# Mutating a minibinder against ribonuclease VapC

The target is VapC, a ribonuclease from Acidobacteriota. Its site combines helical surface around Arg34 and Phe70 with loops carrying Lys6, Ser10 and Phe38.

Target sequence: MSVGRKPSVSSPVVLDTSAIVALLDEEPGADLVRSVIFNAAISAVTLAEAYSILSKRGQDGIAALSEIRFAIEHVIPFTEDQAETAGALRGPTKHAGLSLGDRACIALAIALGVELYTADRIWATLNLPCTIKLIR

Starting binder, 76 residues: MENKEFEEKLKRLKEIFRRLEEDPFNEELIEEFSDLLWELIKIGSKDGSEEEVEELKSVARDYRELARERKKEEEQ

Folding the sequences together gives this model.
């Protein structure tokens, strides 16, 4: 299929924390995340953020973590090359307030050459060197 | 028991998968499969026996393999 068609579910995509939360909390965009999550990758940093959010939810958080770990095949270590990329992203993204975790997620998408799915609209305005797909 | 509902939905999931094997790029079947798989993961996470969870993992593994074959086809 040519460029410009709907994203193929056969290609890995990267999800950020907001996309994961949108799925778990059934926010707008959850259906799109559900359609791609089984072939998705996330940064280990994104998983750490998800653990932090969900740790406050007791048994419901434990169940949600189990669901995410079942669904996502690839949790990717944060490497030195990714750290270099995330550091380089600070200047271009500081006006938007992107955290180190946000930049680690973007660094992974750049490293894999794949689309990054997010609920955060400001990411689409940043001229990032990876394709940003808004889930809502 | 809720086992019957899980078994019926798992049977339906497998039926959708067989259709996907014959029509791997069908977006409606992909959406229907992924919705049902997610629903069964949620049920299995709270109430599933080890056997039920392992069967669901097997179906998910088969689906991921199909997705990888689709990617190979698109890249050729």
């Amino acid at each position: 299929m040519s460029v410009g068609r709907k994203p193929s579910v056969s290609s890995p995509v990267v999800l950020d924390t907001s996309a994961i939360v949108a799925l778990l909390d059934e926010e707008p965009g959850a259906d799109l995340v559900r359609s791609v999550i089984f072939n998705a990758a996330i940064s280990a940093v994104t998983l750490a953020e998800a653990y932090s959010i969900l740790s406050k939810r007791g048994q419901d958080g434990i169940a949600a973590l189990s669901e995410i770990r079942f669904a996502i095949e690839h949790v990717i270590p944060f490497t030195e090359d990714q750290a270099e990329t995330a550091g380089a992203l600070r200047g271009p993204t500081k006006h938007a307030g992107l955290s180190l975790g946000d930049r680690a997620c973007i660094a992974l998408a750049i490293a894999l050459g794949v689309e990054l799915y997010t609920a955060d609209r400001i990411w689409a305005t940043l001229n990032l060197p990876c394709t940003i797909k808004l889930i809502r | 028991m809720e086992n019957k509902e899980f078994e019926e939905k798992l049977k339906r999931l497998k039926e959708i998968f067989r259709r996907l094997e014959e029509d791997p790029f069908n977006e409606e079947l992909i959406e229907e499969f992924s919705d049902l798989l997610w629903e069964l993961i949620k049920i299995g996470s709270k109430d599933g026996s080890e056997e039920e969870v392992e069967e669901l993992k097997s179906v998910a593994r088969d689906y991921r393999e199909l997705a990888r074959e689709r990617k190979k086809e698109e890249e050729q």

Nothing here was measured: structures and outcomes alike are computed predictions. Each mutant is built on, and compared with, the best design so far. Mutated residues belong to the binder and their contact partners to the target. Binder positions 27–45 lie in helix 2, and 53–75 in helix 3.

## Glu27 to Ala, Leu37 to Phe, Lys71 to Arg

Glu27 rests against target Lys6, Leu37 against Phe38, and Lys71 against Ser10 and Pro12. Does this mutant improve predicted binding?

Prediction: No, it declines sharply. No reliable pose emerges, so the cause cannot be traced.

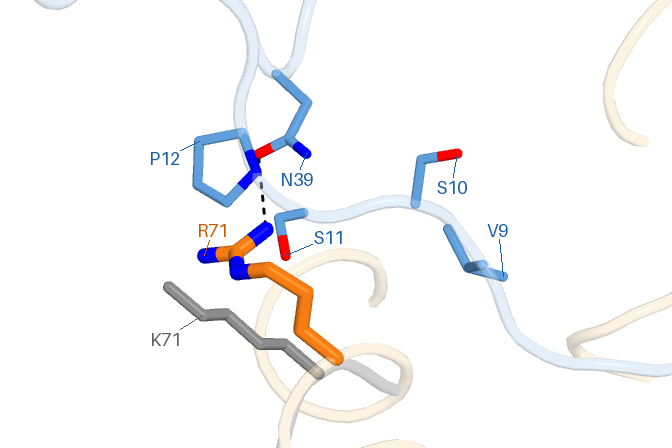
Lys71 to Arg near target Ser10 and Pro12, with the old side chain gray, the new orange and target residues blue. The close-ups each come from a single predicted structure, whose polar contacts are dashed; the text counts only contacts that most of the models share.

## Leu37 to Asp, Arg70 to Tyr

Leu37 lies against target Phe38, while Arg70 grazes Val9 and Ser10. Is the expected effect on affinity positive, negative or null?

Prediction: Strongly negative. The binder's placement becomes uncertain, perhaps because a charged aspartate is costly to bury beside a phenyl ring.

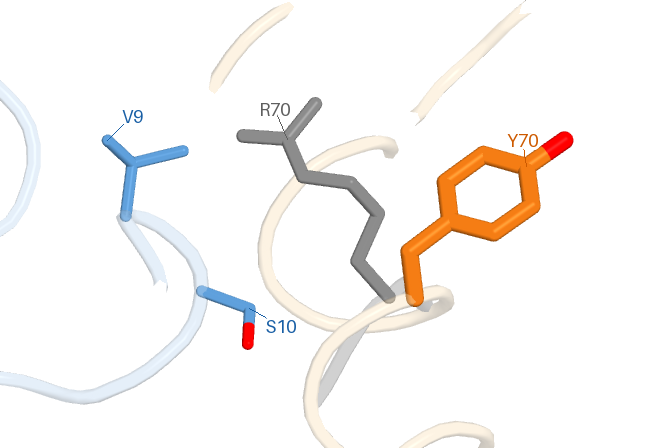
Arg70 to Tyr, overlaid on the earlier pose near target Val9 and Ser10.

## Glu27 to Gln, Ser34 to Asn, Arg64 to Leu

Glu27 touches target Lys6, and Ser34 brushes Arg34, Ser35 and Phe38. Arg64 meets Glu73 and hydrogen-bonds to the backbone of Phe38, Phe70 and Ala71. Do these mutations strengthen or weaken the modelled complex?

Prediction: They weaken it greatly, leaving no dependable pose. Leucine cannot make those hydrogen bonds, though any of the mutations could be responsible.

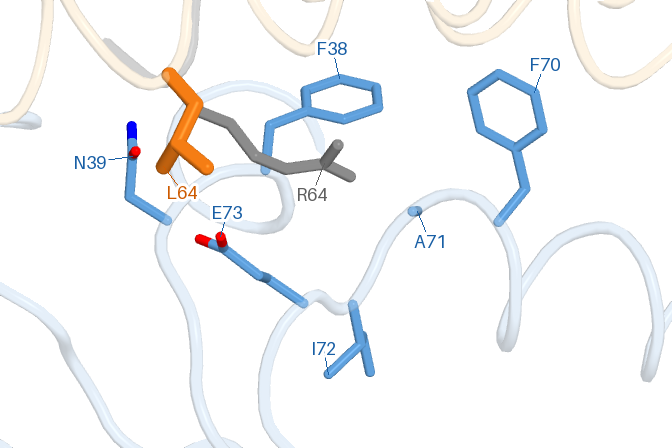
Arg64 to Leu, overlaid on the earlier pose near target Phe38, Phe70 and Ala71.

## Ser45 to Arg, Glu75 to Gln

Ser45 only skims target Ser66 and Glu67, and Glu75 has no steady partner. Is this pair expected to enhance or reduce affinity?

Prediction: Enhance it, and both mutations are kept. Arg45 reaches Ala63 and forms a salt bridge with Glu67, a plausible source of the gain, since Gln75 finds no stable contact.

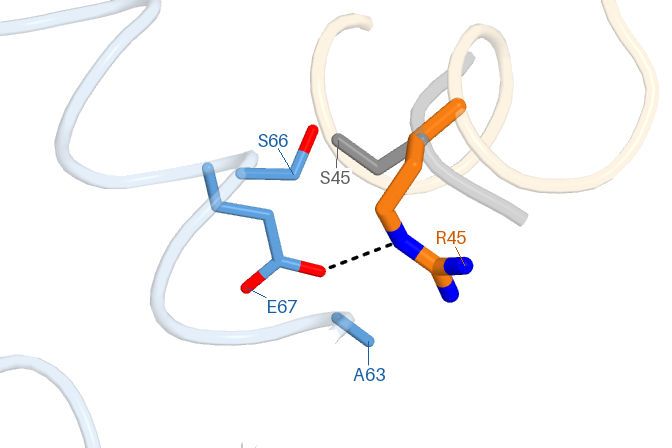
Ser45 to Arg beside target Ala63, Ser66 and Glu67.

## Arg64 to Phe, Ala67 to Leu

Arg64 bonds to the target backbone and lies against Phe38 and Glu73; Ala67 touches Asn39. Does this make a better predicted binder?

Prediction: No, a far worse one, with no trustworthy pose. Two bulky nonpolar neighbors may be hard to accommodate together here.

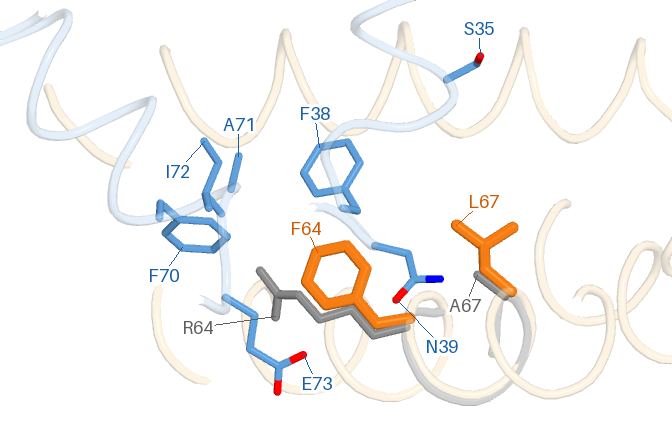
Arg64 to Phe and Ala67 to Leu, overlaid on the earlier pose near target Phe38 and Asn39.

## Lys57 to Arg, Ala60 to Leu, Lys71 to Asp

Lys57 rests on target Phe70, which Ala60 hardly reaches, and Lys71 pairs with Glu115. Does predicted binding improve?

Prediction: Yes, and all three are carried forward. Arg57 stays on Phe70, Leu60 contacts both Phe38 and Phe70, and Asp71 meets Ser10. Better burial of the rings may outweigh the losses, which include Arg45's salt bridge and some of Arg64's contacts.

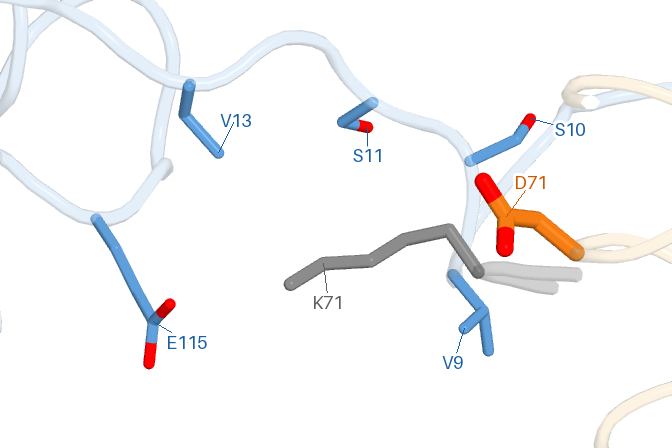
Lys71 to Asp with target Ser10 and Glu115.

## Glu31 to Thr, Ser34 to Gly, Trp38 to Arg

Glu31 sits near the like-charged target Asp31, and Ser34 makes only glancing contacts. Trp38 nestles among Leu23, Leu24, Arg34, Phe38, Glu67 and Ala71. Is the expected effect on affinity positive, negative or null?

Prediction: Strongly negative. No convincing pose remains. Putting a charge into tryptophan's largely nonpolar pocket is the likeliest cause, though glycine may also loosen the helix.

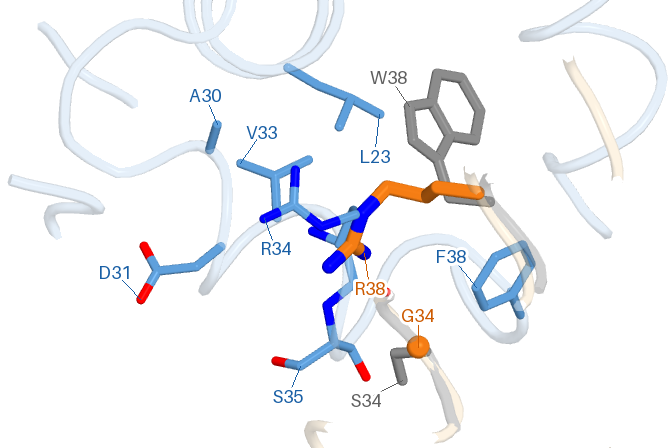
Trp38 to Arg and Ser34 to Gly, overlaid on the earlier pose near target Leu23, Arg34 and Phe38.

## Ile41 to Tyr, Tyr63 to Pro, Glu74 to Pro

Ile41 fits against target Phe38, Glu67 and Phe70, Tyr63 touches Phe38, and Glu74 has no lasting contact. Is the modelled complex strengthened or weakened?

Prediction: Greatly weakened, with no settled pose. The prolines probably disrupt helix 3, and tyrosine may crowd position 41.

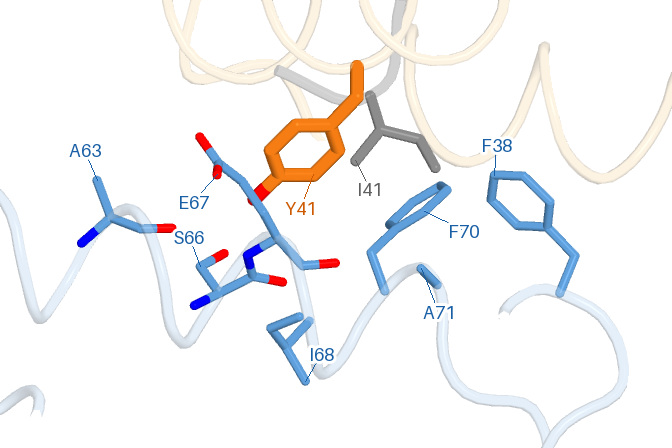
Ile41 to Tyr, overlaid on the earlier pose near target Phe38, Glu67 and Phe70.

## Ile41 to Phe, Lys42 to Asn, Arg64 to Tyr

Ile41 contacts target Phe38, Glu67 and Phe70. Lys42 pairs with Glu26 and touches Glu67, while Arg64 meets Glu73 and bonds to the backbone of Phe38 and Ala71. Is this mutant expected to enhance or reduce affinity?

Prediction: Reduce it severely. The pose is again unreliable. An aromatic ring may be too large at 41, although the lost polar contacts could also matter.

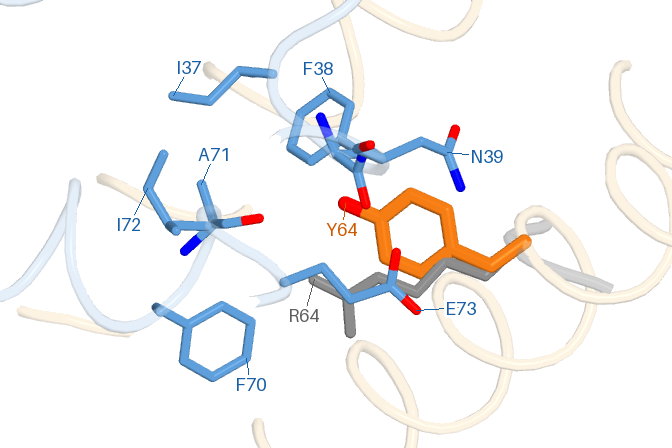
Arg64 to Tyr, overlaid on the earlier pose near target Phe38, Ala71 and Glu73.

## Arg45 to Glu, Ala67 to Leu

Arg45 now just brushes target Ser66 and Glu67, as Ala67 does Ser10 and Asn39. Is this a better predicted binder?

Prediction: Yes, and both mutations stay. Glu45 hydrogen-bonds to Ser66 and lies along Glu67 and Phe70, while Leu67 settles against Asn39. Closer packing at either position could explain the gain.

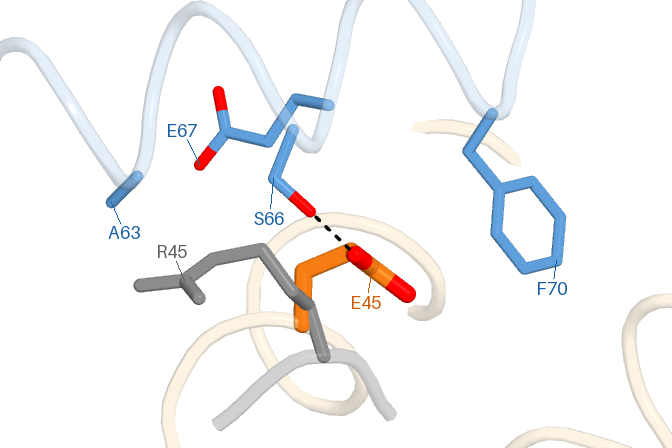
Arg45 to Glu with target Ser66, Glu67 and Phe70.

## Val53 to Phe, Glu74 to Ala

Val53 grazes target Phe70, and Glu74 grazes Met1 and Lys6. Does predicted binding improve?

Prediction: No, it is on a par, and neither is kept. Ala74 has no steady partner. Phe53 gains contact with Phe70 while Glu45 loses it, possibly an even trade.

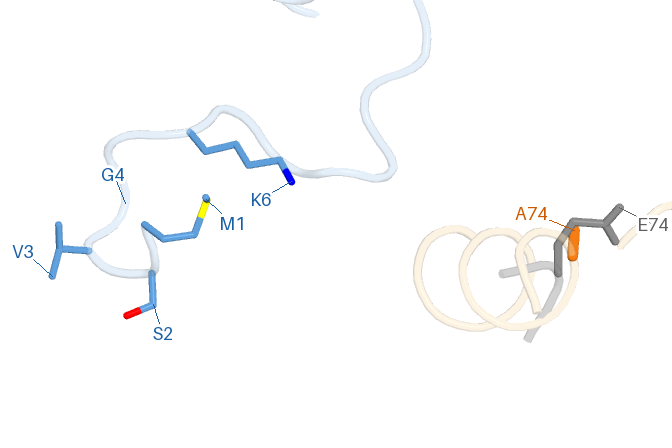
Glu74 to Ala near target Met1 and Lys6.

## Leu37 to Gly, Glu45 to Arg, Arg70 to Ala

Leu37 rests on target Phe38, Glu45 holds Ser66, Glu67 and Phe70, and Arg70 has no regular partner. Is the expected effect on affinity positive, negative or null?

Prediction: Positive, and all three are adopted. Arg45 regains Ala63 and the Glu67 salt bridge, while Gly37 and Ala70 only skim Phe38 and Ser10. The pose shifts: binder Phe25 gains Val9 and Ser10, and Glu27 gains Val9, but Trp38 loses Phe38 and Lys42 loses Glu26. The smaller side chains may let the binder reseat.

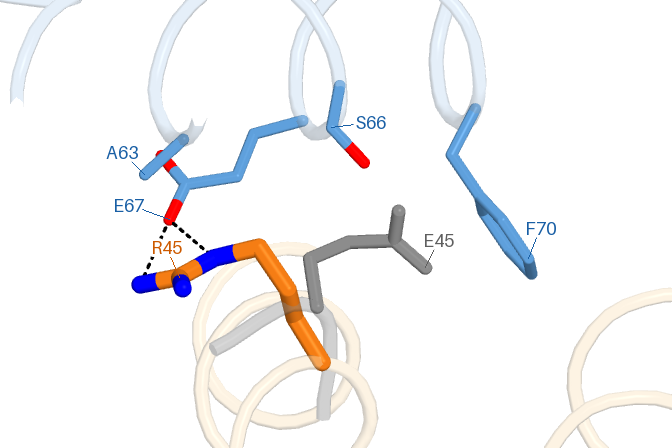
Glu45 to Arg beside target Ala63 and Glu67.

## Ser34 to Ala, Arg64 to Phe, Arg68 to Lys

Ser34 hydrogen-bonds to target Ser35's backbone and touches Phe38. Arg64 bonds to the backbone of Phe38 and Ala71, and both arginines pair with Glu73. Is the modelled complex strengthened or weakened?

Prediction: Neither, and the mutant is set aside. Ala34 still touches Ser35, Phe64 lies against Asn39 and His74, and Lys68 loses contact. Binder Arg61 takes over the Glu73 salt bridge, which may compensate. Arg64 thus appears replaceable in this setting.

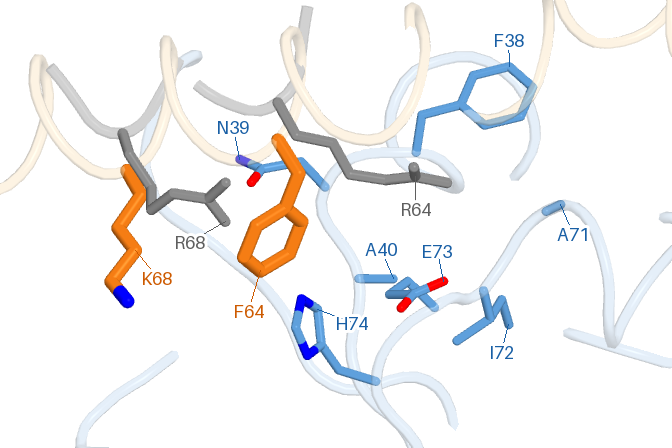
Arg64 to Phe and Arg68 to Lys near target Asn39, Glu73 and His74.

## Glu31 to Leu, Ser34 to Ala

Glu31 has no steady contact, while Ser34 bonds to target Ser35 and touches Phe38. Is this pair expected to enhance or reduce affinity?

Prediction: Reduce it, so both are dropped. The new side chains touch Ser35, but the hydrogen bond is gone. Binder Phe25 also loses Val9, and Gln75 loses Arg5 and Lys6, suggesting a looser hold on the target's N-terminal loop.

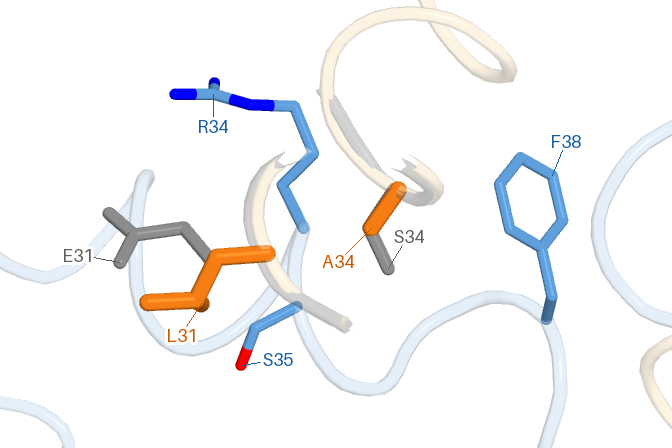
Ser34 to Ala and Glu31 to Leu beside target Ser35 and Phe38.

## Val53 to Phe, Arg68 to Lys, Glu74 to Ala

Val53 now rests on target Phe70, Arg68 pairs with Glu73, and Glu74 pairs with Lys6. Is this a better predicted binder?

Prediction: No, about the same, and it is not kept. Phe53 stays on Phe70, Lys68 has no stable partner, and Ala74 grazes Ser8. The two lost salt bridges seem to contribute little.

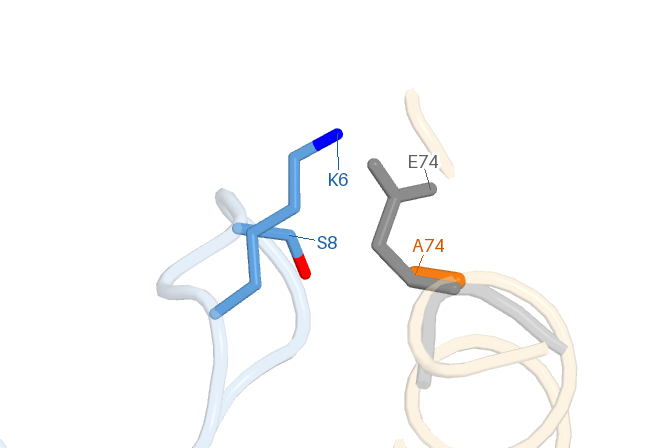
Glu74 to Ala with target Lys6 and Ser8.

## Val53 to Phe, Glu74 to Ala, with Arg68 unchanged

Val53 again starts on target Phe70, and Glu74 paired with Lys6. Does predicted binding improve?

Prediction: No, it is on a par, and the best design so far stands. Phe53 contacts Phe70, and Ala74 makes a backbone hydrogen bond to Lys6. Comparison with the previous mutant suggests that arginine and lysine serve about equally at 68.

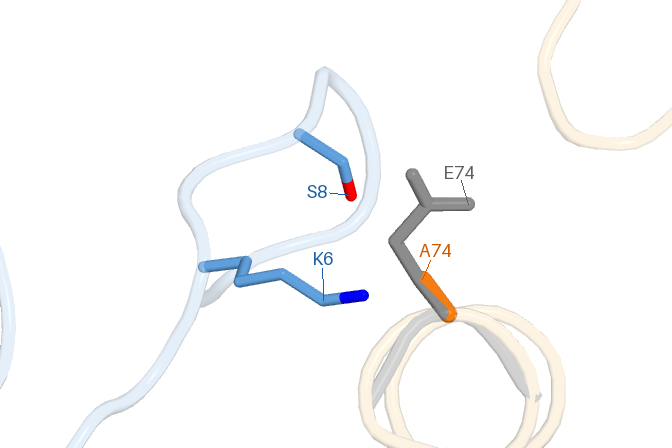
Glu74 to Ala near target Lys6 and Ser8.

## Leu56 to Ser, Arg68 to Asn

Leu56 lies against target Phe70, and Arg68 pairs with Glu73. Is the expected effect on affinity positive, negative or null?

Prediction: Strongly negative. Ser56 scarcely reaches Phe70, Asn68 has no steady contact, and binder Ser34 loses Phe38. Since Lys68 gave up the same salt bridge harmlessly, the missing leucine is the likelier cause.

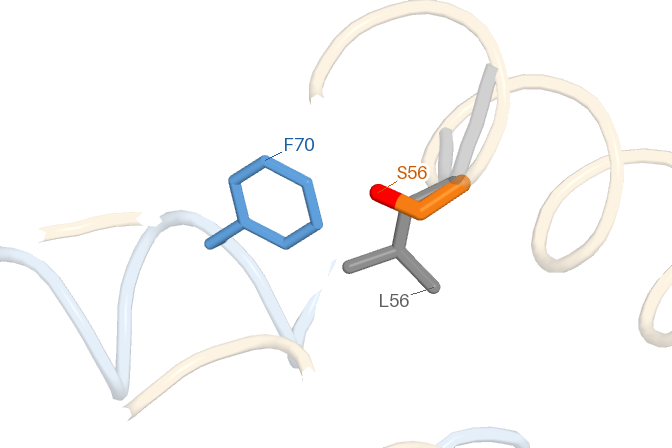
Leu56 to Ser beside target Phe70.

## What this target wants

The best design overall carries Leu37 to Gly, Ser45 to Arg, Lys57 to Arg, Ala60 to Leu, Ala67 to Leu, Arg70 to Ala, Lys71 to Asp and Glu75 to Gln. It is predicted to bind far better than the start, with a confidently modelled interface.

Final sequence: MENKEFEEKLKRLKEIFRRLEEDPFNEELIEEFSDLGWELIKIGRKDGSEEEVEELRSVLRDYRELLREADKEEQQ

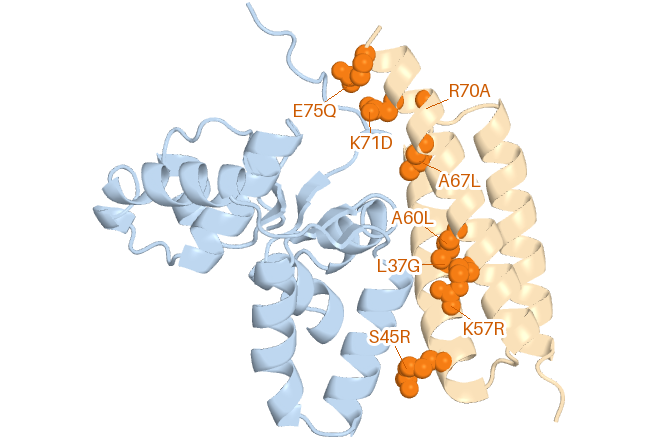
The final complex, with the target pale blue, the binder pale orange and changed side chains as orange spheres.

The predictions favor a nonpolar center: binder Trp38 against target Leu23 and Leu24, with Ile41, Leu56 and Leu60 gathered around target Phe38 and Phe70. Small residues appear to suit binder positions 37 and 70, and leucine fits at 67.

Around this center they favor polar partners: binder Ser34 for target Ser35, Arg45 for Glu67, an arginine for Glu73, and Asp71 and Gln75 for the N-terminal loop. Positions 45, 53 and 74 allow some variety.

They argue against a charge at binder position 37 or 38, aromatics at 37 or 41, a small polar residue at 56, and prolines in helix 3. Each was tested alongside other mutations, so these cautions remain inferences.